Q: The target is the energy transducer TonB from an unclassified Roseomonas: SSLTGGAPGEVPALAAGAGTALGAVVPARPSSGVSNPSPEYPQASRIRGEQGRVTLLVQVDAGGRVLDLSVLGSSGHAALDDSAARTVRRWRFEPATQDGRPVFSTVTVGITFRLEQDGFAPRR

The starting minibinder is: SEEEWERRQDRFVERAFEKLWRNLERAYLRAPKDEEVQRLFRELEERMKRLIRLLQREPLGEPSEEARAGLEEFERRFLEFMRLVRRLA

Backbone model:
């Protein structure tokens, strides 16, 4: 059930039969109807070979705008984290809905920074 | 160093939830006294604490499947709490 938190160690479901909200909850997601550009790969980070994944915890208001965001999981490199945060702050979201009403919610957004390798092999 | 980044990751996780928690606490304190509101608030606190500990133990970058499931469930219960507070206000 959606009331369980997943893997072992989860608390028992608490909302069964006890005044549970009716109607579906649709979570927030990035809007597909506007340009939500990917973060730019910082040039200094490319030169230094920095890679990683940034996970952001995004607070989305009922209008689909980013109210606030925080780094939930760092890439290990501040420049990558900053690039992701600055870019995602400007994104638009489809807001979460509860009982058909747009509502404030949180959502996580992951951004992966990866340098593609050419088909190069060491000469030795 | 990687140890320094791991300690910073711990603080990132705590800070990410700090702002959200203060909003929840404000809503709780403004709500009428109600046993179900109190139960949901305590449940959210316990879920947040477990989630923070889980995220702090994970490698950098991407949350595990368990952590993602926990985040989704926390959000769902958060919305239930806010709906109840709204109804009682």
């Amino acid at each position: 059930s959606s009331l369980t938190g997943g893997a072992p160690g989860e608390v028992p479901a608490l909302a069964a039969g006890a005044g549970t909200a009716l109607g579906a909850v649709v979570p927030a997601r990035p809007s597909s109807g506007v340009s939500n550009p990917s973060p730019e790969y910082p040039q200094a980070s490319r030169i230094r070979g920095e890679q990683g994944r940034v996970t952001l915890l995004v607070q989305v208001d009922a209008g689909g705008r980013v109210l606030d965001l925080s780094v939930l999981g760092s890439s290990g490199h501040a420049a990558l984290d900053d690039s992701a945060a600055r870019t995602v702050r400007r994104w638009r979201f489809e807001p979460a809905t509860q009982d058909g009403r747009p509502v404030f919610s949180t959502v996580t957004v992951g951004i992966t920074f990866r340098l593609e390798q050419d088909g190069f092999a060491p000469r030795r | 160093s990687e140890e320094e980044w791991e300690r910073r990751q711990d603080r990132f996780v705590e800070r990410a939830f700090e702002k959200l928690w203060r909003n929840l606490e404000r809503a709780y304190l403004r709500a009428p006294k109600d046993e179900e509101v109190q139960r949901l608030f305590r449940e959210l606190e316990e879920r947040m604490k477990r989630l923070i500990r889980l995220l702090q133990r994970e490698p950098l970058g991407e949350p595990s499947e368990e952590a993602r499931a926990g985040l989704e469930e926390f959000e769902r219960r958060f919305l239930e709490f806010m709906r109840l507070v709204r109804r009682l206000a």

A: All structures and binding effects discussed here are computed, not measured.

Q: Binder R47, in helix 2, grazes target G5. True or false: R47Y is predicted to weaken binding.

A: False, predicted binding strengthens, and this becomes the best design so far. Y47 has no steady target contact, but the binder shifts, and its K19 trades packing on target D68 for a hydrogen bond to the target's L69 backbone. The benefit is probably indirect.

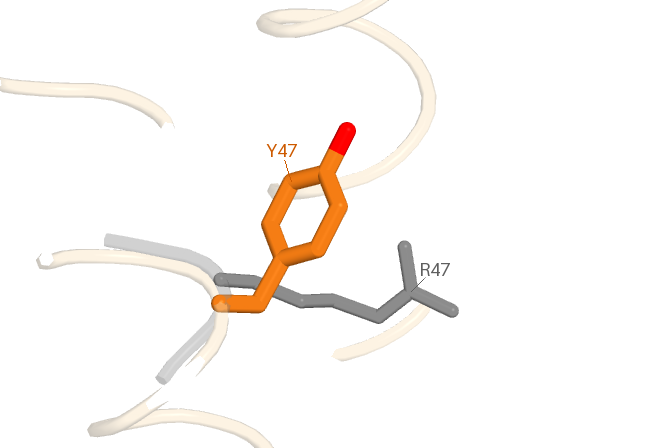
R47Y, with the old binder laid onto the new pose and no target residue near enough to draw; close-ups show old side chains gray, new ones orange and target residues blue. These views use one predicted model apiece and draw its polar contacts as dashes; the description keeps to bonds found in a majority of the models.

Q: Binder E35, in helix 2, has no steady target contact. Does the E35P variant retain less predicted affinity than the best design so far?

A: No, about the same, so E35 stays. The proline makes no lasting contact either.

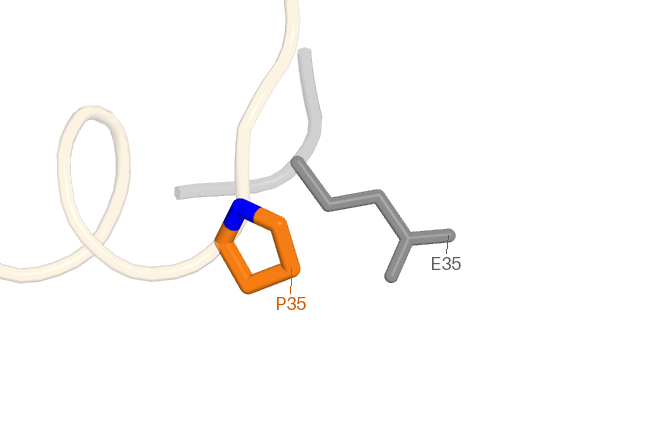
E35P, with no target residue in range.

Q: F12, in the binder's first helix, packs against target V71 and S74. Does F12I do anything to predicted binding?

A: Not really, and it is not kept. Isoleucine holds V71 but loses S74, while binder L55 gains contact with target L72. A smaller hydrophobic side chain seems sufficient.

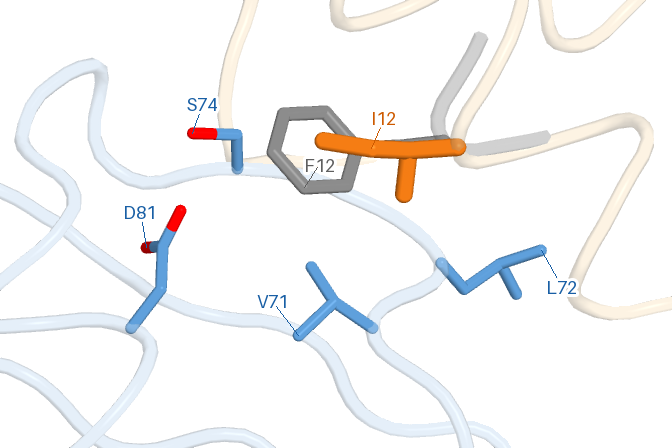
F12I beside target V71, L72, S74 and D81.

Q: Binder F78, in helix 3, rests on target F104. True or false: F78Y makes a weaker binder in the model.

A: True, so F78 stays. Tyrosine still meets F104, but the pose moves. Binder W5 loses target G76, binder L20 loses target T106, and binder Q9 loses its hydrogen bond to the target's S74 backbone. The added hydroxyl may fit this hydrophobic contact poorly, displacing helix 1.

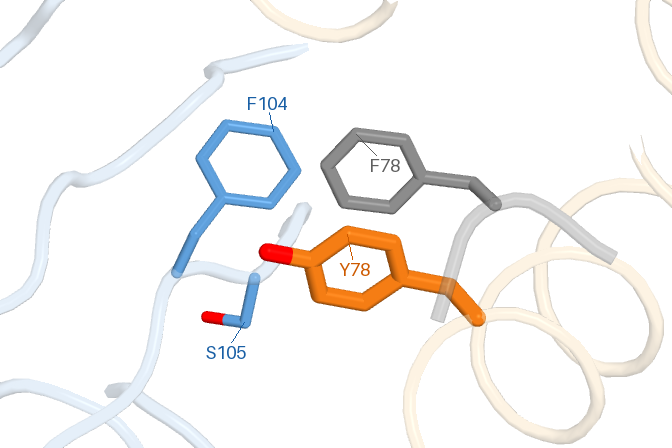
F78Y beside target F104 and S105.

Q: Binder K19, in helix 1, forms a salt bridge with target D68 and a hydrogen bond to the target's L69 backbone. Does K19H leave less predicted affinity?

A: Yes, far less, and it is discarded. The model cannot place the binder reliably. Histidine is shorter and mostly uncharged, so it probably cannot pair with D68 as lysine does.

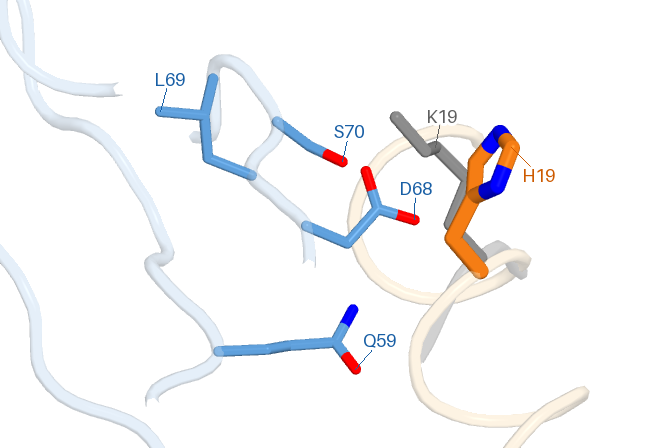
K19H laid onto the earlier pose, near target Q59, D68, L69 and S70.

Q: Binder E72, in helix 3, lies against target L14. Does E72A affect modelled binding at all?

A: Hardly, and E72 stays. Alanine has no steady target contact, which suggests that touching L14 adds little.

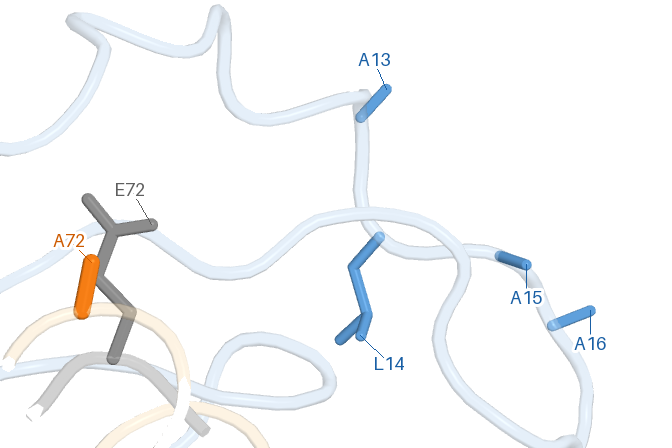
E72A near target A13, L14, A15 and A16.

Q: Binder F17, in helix 1, packs against target L57 and L72. True or false: F17G lowers predicted affinity.

A: True, sharply, and it is dropped. No dependable binding arrangement emerges. Glycine removes the ring covering these strand leucines and favors helices poorly, so both interface and fold may suffer.

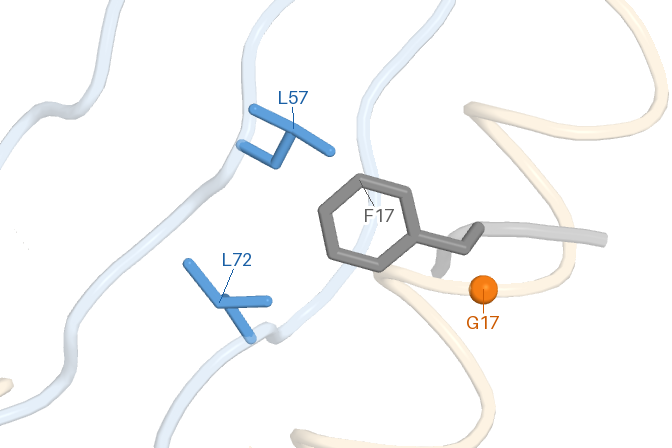
F17G laid onto the earlier pose, by target L57 and L72.

Q: Binder Q9, in helix 1, touches target G73 and hydrogen-bonds to the target's S74 backbone. Is Q9I expected to retain less affinity?

A: Yes, much less, so Q9 remains. The binder's placement becomes uncertain. Isoleucine's side chain cannot hydrogen-bond, and its branched shape may sit badly against this polar backbone.

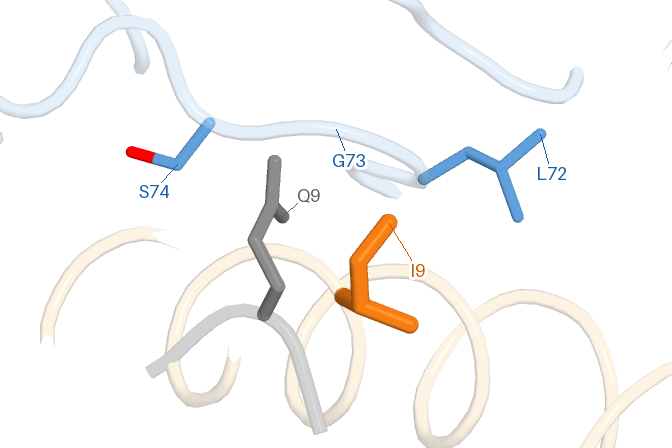
Q9I laid onto the earlier pose, by target L72, G73 and S74.

Q: Binder L29, in the loop after helix 1, has no steady target contact. Does L29P do anything to computed binding?

A: Yes, it strengthens it greatly, and joins R47Y in the best design so far. P29 makes no steady contact either, but the pose shifts. Binder F12 and V13 now pack on target L72, and binder K19 again lies against target D68. Binder W5 leaves target S74 and G76, and binder Q9 loses its bond to S74. Proline may stiffen the loop and reseat the helices, though the contacts cannot establish that.

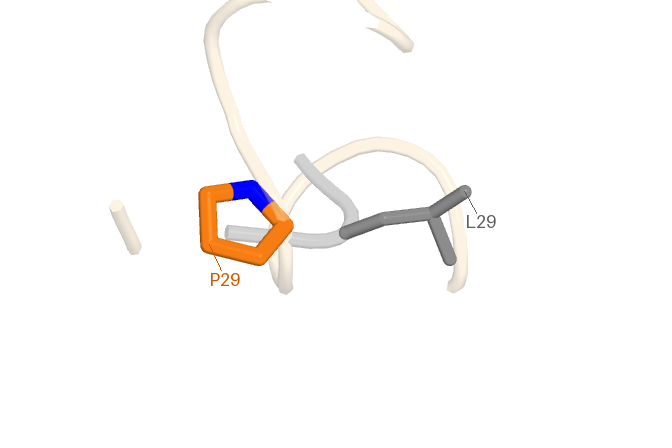
L29P, with no target residue close enough to show.

Q: Binder K19 now packs and forms a salt bridge with target D68, bonds to the target's L69 backbone, and sits near the like charge of target R89. True or false: K19R weakens predicted binding.

A: False, it barely shifts, and K19 stays. Arginine keeps the packing and salt bridge but loses the backbone bond and the closeness to R89. Set beside histidine, this suggests that a long, positive side chain is what counts.

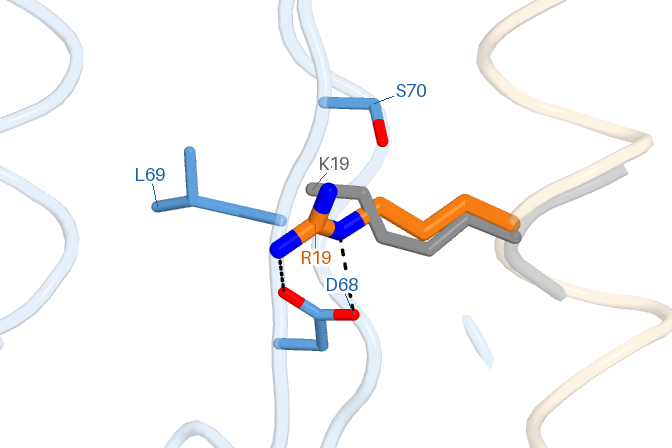
K19R beside target D68, L69 and S70.

Q: Binder R86, in helix 3, hydrogen-bonds to target Q98 and packs on target V103. Does R86K retain less modelled affinity?

A: No, about as much, and it is not adopted. Lysine loses the bond and only brushes V103, while binder L79 picks up target S105. Arginine's contacts appear dispensable.

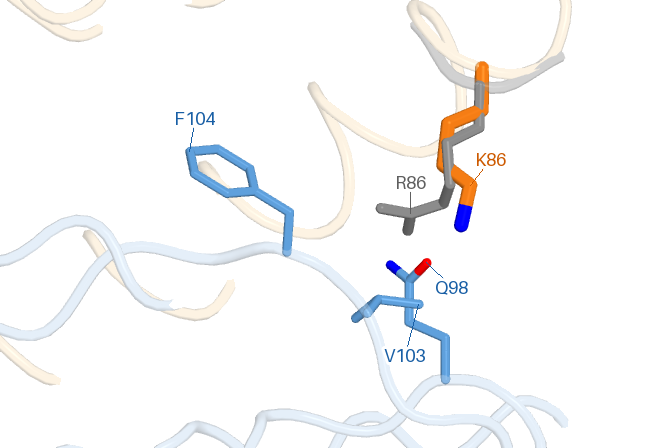
R86K near target Q98, V103 and F104.

Q: Binder E62, in the loop before helix 3, has no steady target contact. Does E62D change predicted binding?

A: Not appreciably, so E62 stays. Aspartate keeps the charge and just grazes target R53, apparently too lightly to matter.

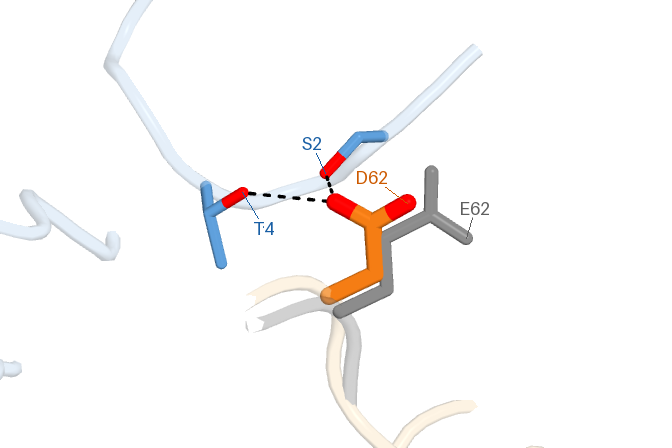
E62D near target S2 and T4.

Q: Binder L79, in helix 3, packs on target V25, and its backbone hydrogen-bonds to target Q98. True or false: L79M is predicted to bind more weakly.

A: False, there is little difference, and it is set aside. Methionine keeps V25 and reaches target A96 but loses the backbone bond. These changes may offset each other.

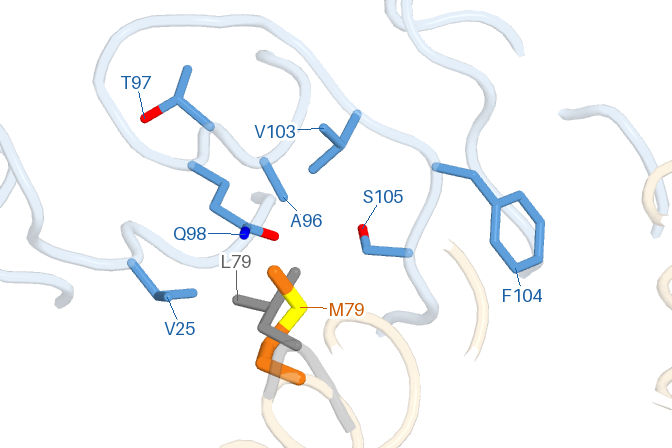
L79M among target V25, A96, Q98 and their neighbors.

Q: The backbone of binder P59, in the loop after helix 2, hydrogen-bonds to target R53. Does P59A leave less computed affinity?

A: No, roughly the same, and P59 stays. The bond survives, presumably because it does not need the proline ring. Binder K19 stops packing on target D68 at no evident cost.

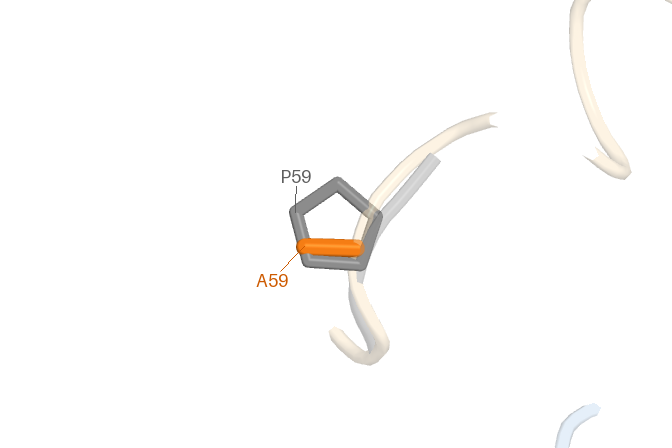
P59A, with no target residue near enough to draw.

Q: Binder E75, in helix 3, lightly touches target T106 and V107. Does E75G do anything to expected binding?

A: Not really, and it is not carried forward. Glycine makes no steady contact, but glutamate probably had little to contribute.

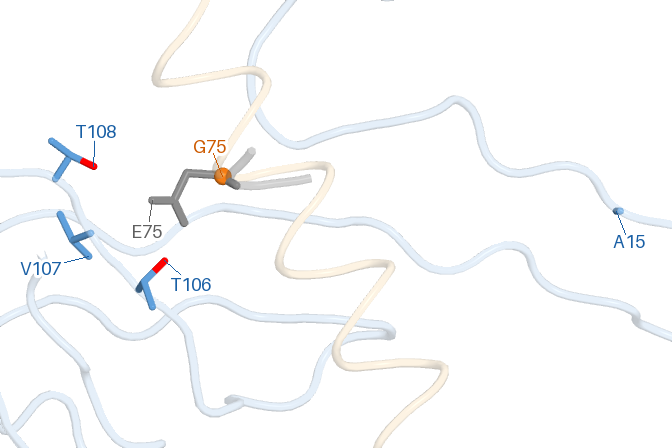
E75G near target A15, T106, V107 and T108.

Q: Back to binder L79, with its packing on target V25 and backbone bond to target Q98. True or false: L79I reduces predicted affinity.

A: False, it holds about level, and L79 stays. Isoleucine packs on target V25, A96 and Q98 without the backbone bond. Binder Y47 gains target L3, and binder E75 gains target T106 and V107. As with methionine, the site seems to accept different hydrophobic shapes.

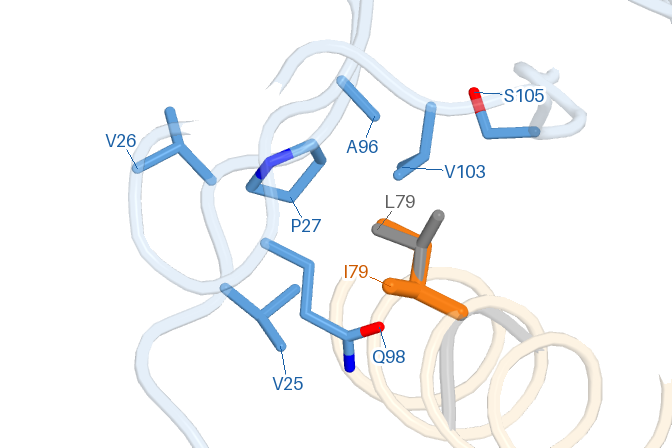
L79I, with the old binder laid onto the new pose, near target V25, A96 and Q98.

Q: Binder I52, in helix 2, sits against target L72. Does the I52V variant retain less affinity in the model?

A: No, it is comparable, and I52 is kept. Valine still reaches L72, so the missing carbon seems unimportant.

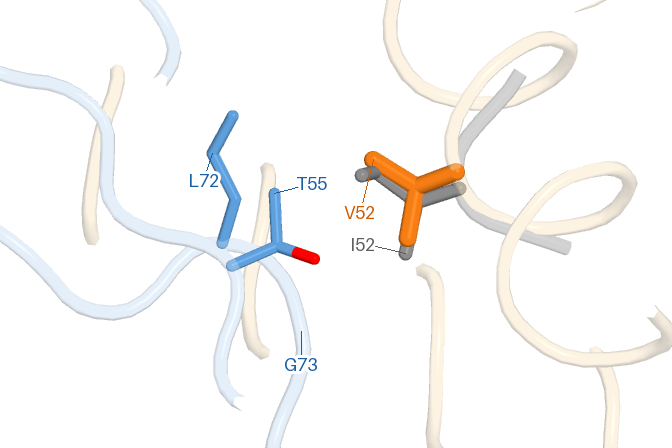
I52V beside target T55, L72 and G73.

Q: Binder V13, in helix 1, also packs on target L72. Does V13M alter predicted binding at all?

A: Barely, so V13 stays. Methionine keeps L72, although binder F12 loses it. Binder Q9 regains target S74 and binder W5 regains target G76, while binder Q56 lets go of target G73 and S74. The gains and losses plausibly cancel.

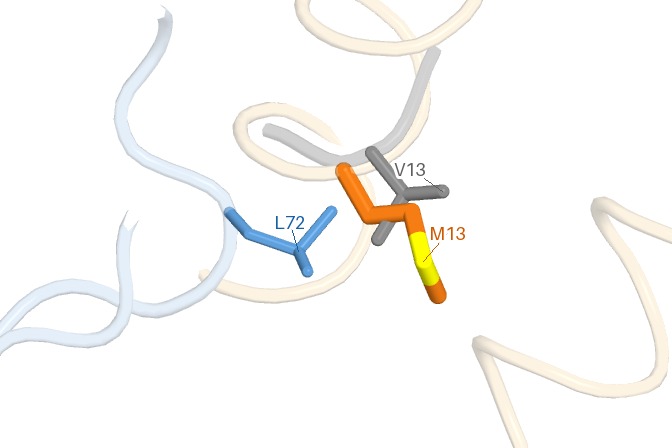
V13M against target L72.

Q: Binder P63, in the loop before helix 3, touches target V11. True or false: P63A weakens modelled binding.

A: False, it hardly moves, and P63 remains. Alanine loses V11. Binder E58 and P59 form new backbone hydrogen bonds with target R53, and binder L60 moves from R53 to target Q51. The loop seems able to rearrange at little cost.

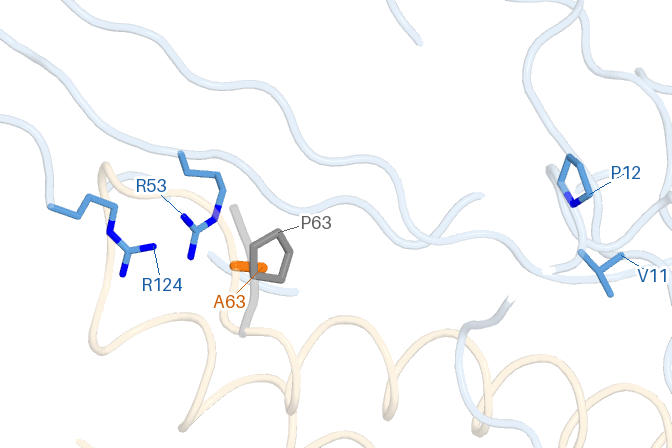
P63A near target V11, P12, R53 and R124.

Q: Which design is best overall?

A: The one carrying R47Y+L29P, predicted to bind far better than the start, with a confidently modelled interface: SEEEWERRQDRFVERAFEKLWRNLERAYPRAPKDEEVQRLFRELEEYMKRLIRLLQREPLGEPSEEARAGLEEFERRFLEFMRLVRRLA

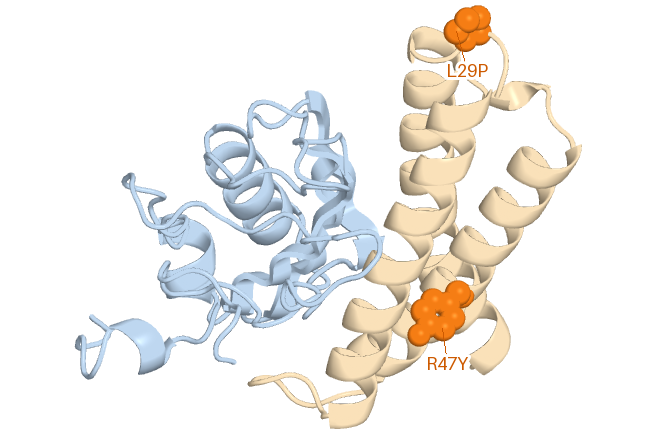
The final complex, with the target pale blue, the binder pale orange and the changed side chains as orange spheres.

Q: What does this target want from a binder?

A: The predictions favor hydrophobic cover for two strand patches. Binder F12, V13, M48 and I52 surround target L72, with some freedom of size at 12, 13 and 52. Binder L20, F78 and M82 cover target F104, and phenylalanine is preferred to tyrosine at 78. Nearby, binder position 79 accepts leucine, methionine or isoleucine against target V25.

For polar contacts, they favor lysine or arginine at binder position 19, facing target D68. The final model also pairs binder N23 with target Q59 and D68, binder R83 with target D99, and the binder's second loop backbone with target R53, though mutations never test N23 or R83.

They argue against histidine at 19, glycine at 17 and isoleucine at 9, with the caveat that these were tried before L29P shifted the pose. Finally, they favor tyrosine at 47 and proline at 29, which seem to help through how the whole binder sits, since neither steadily touches the target.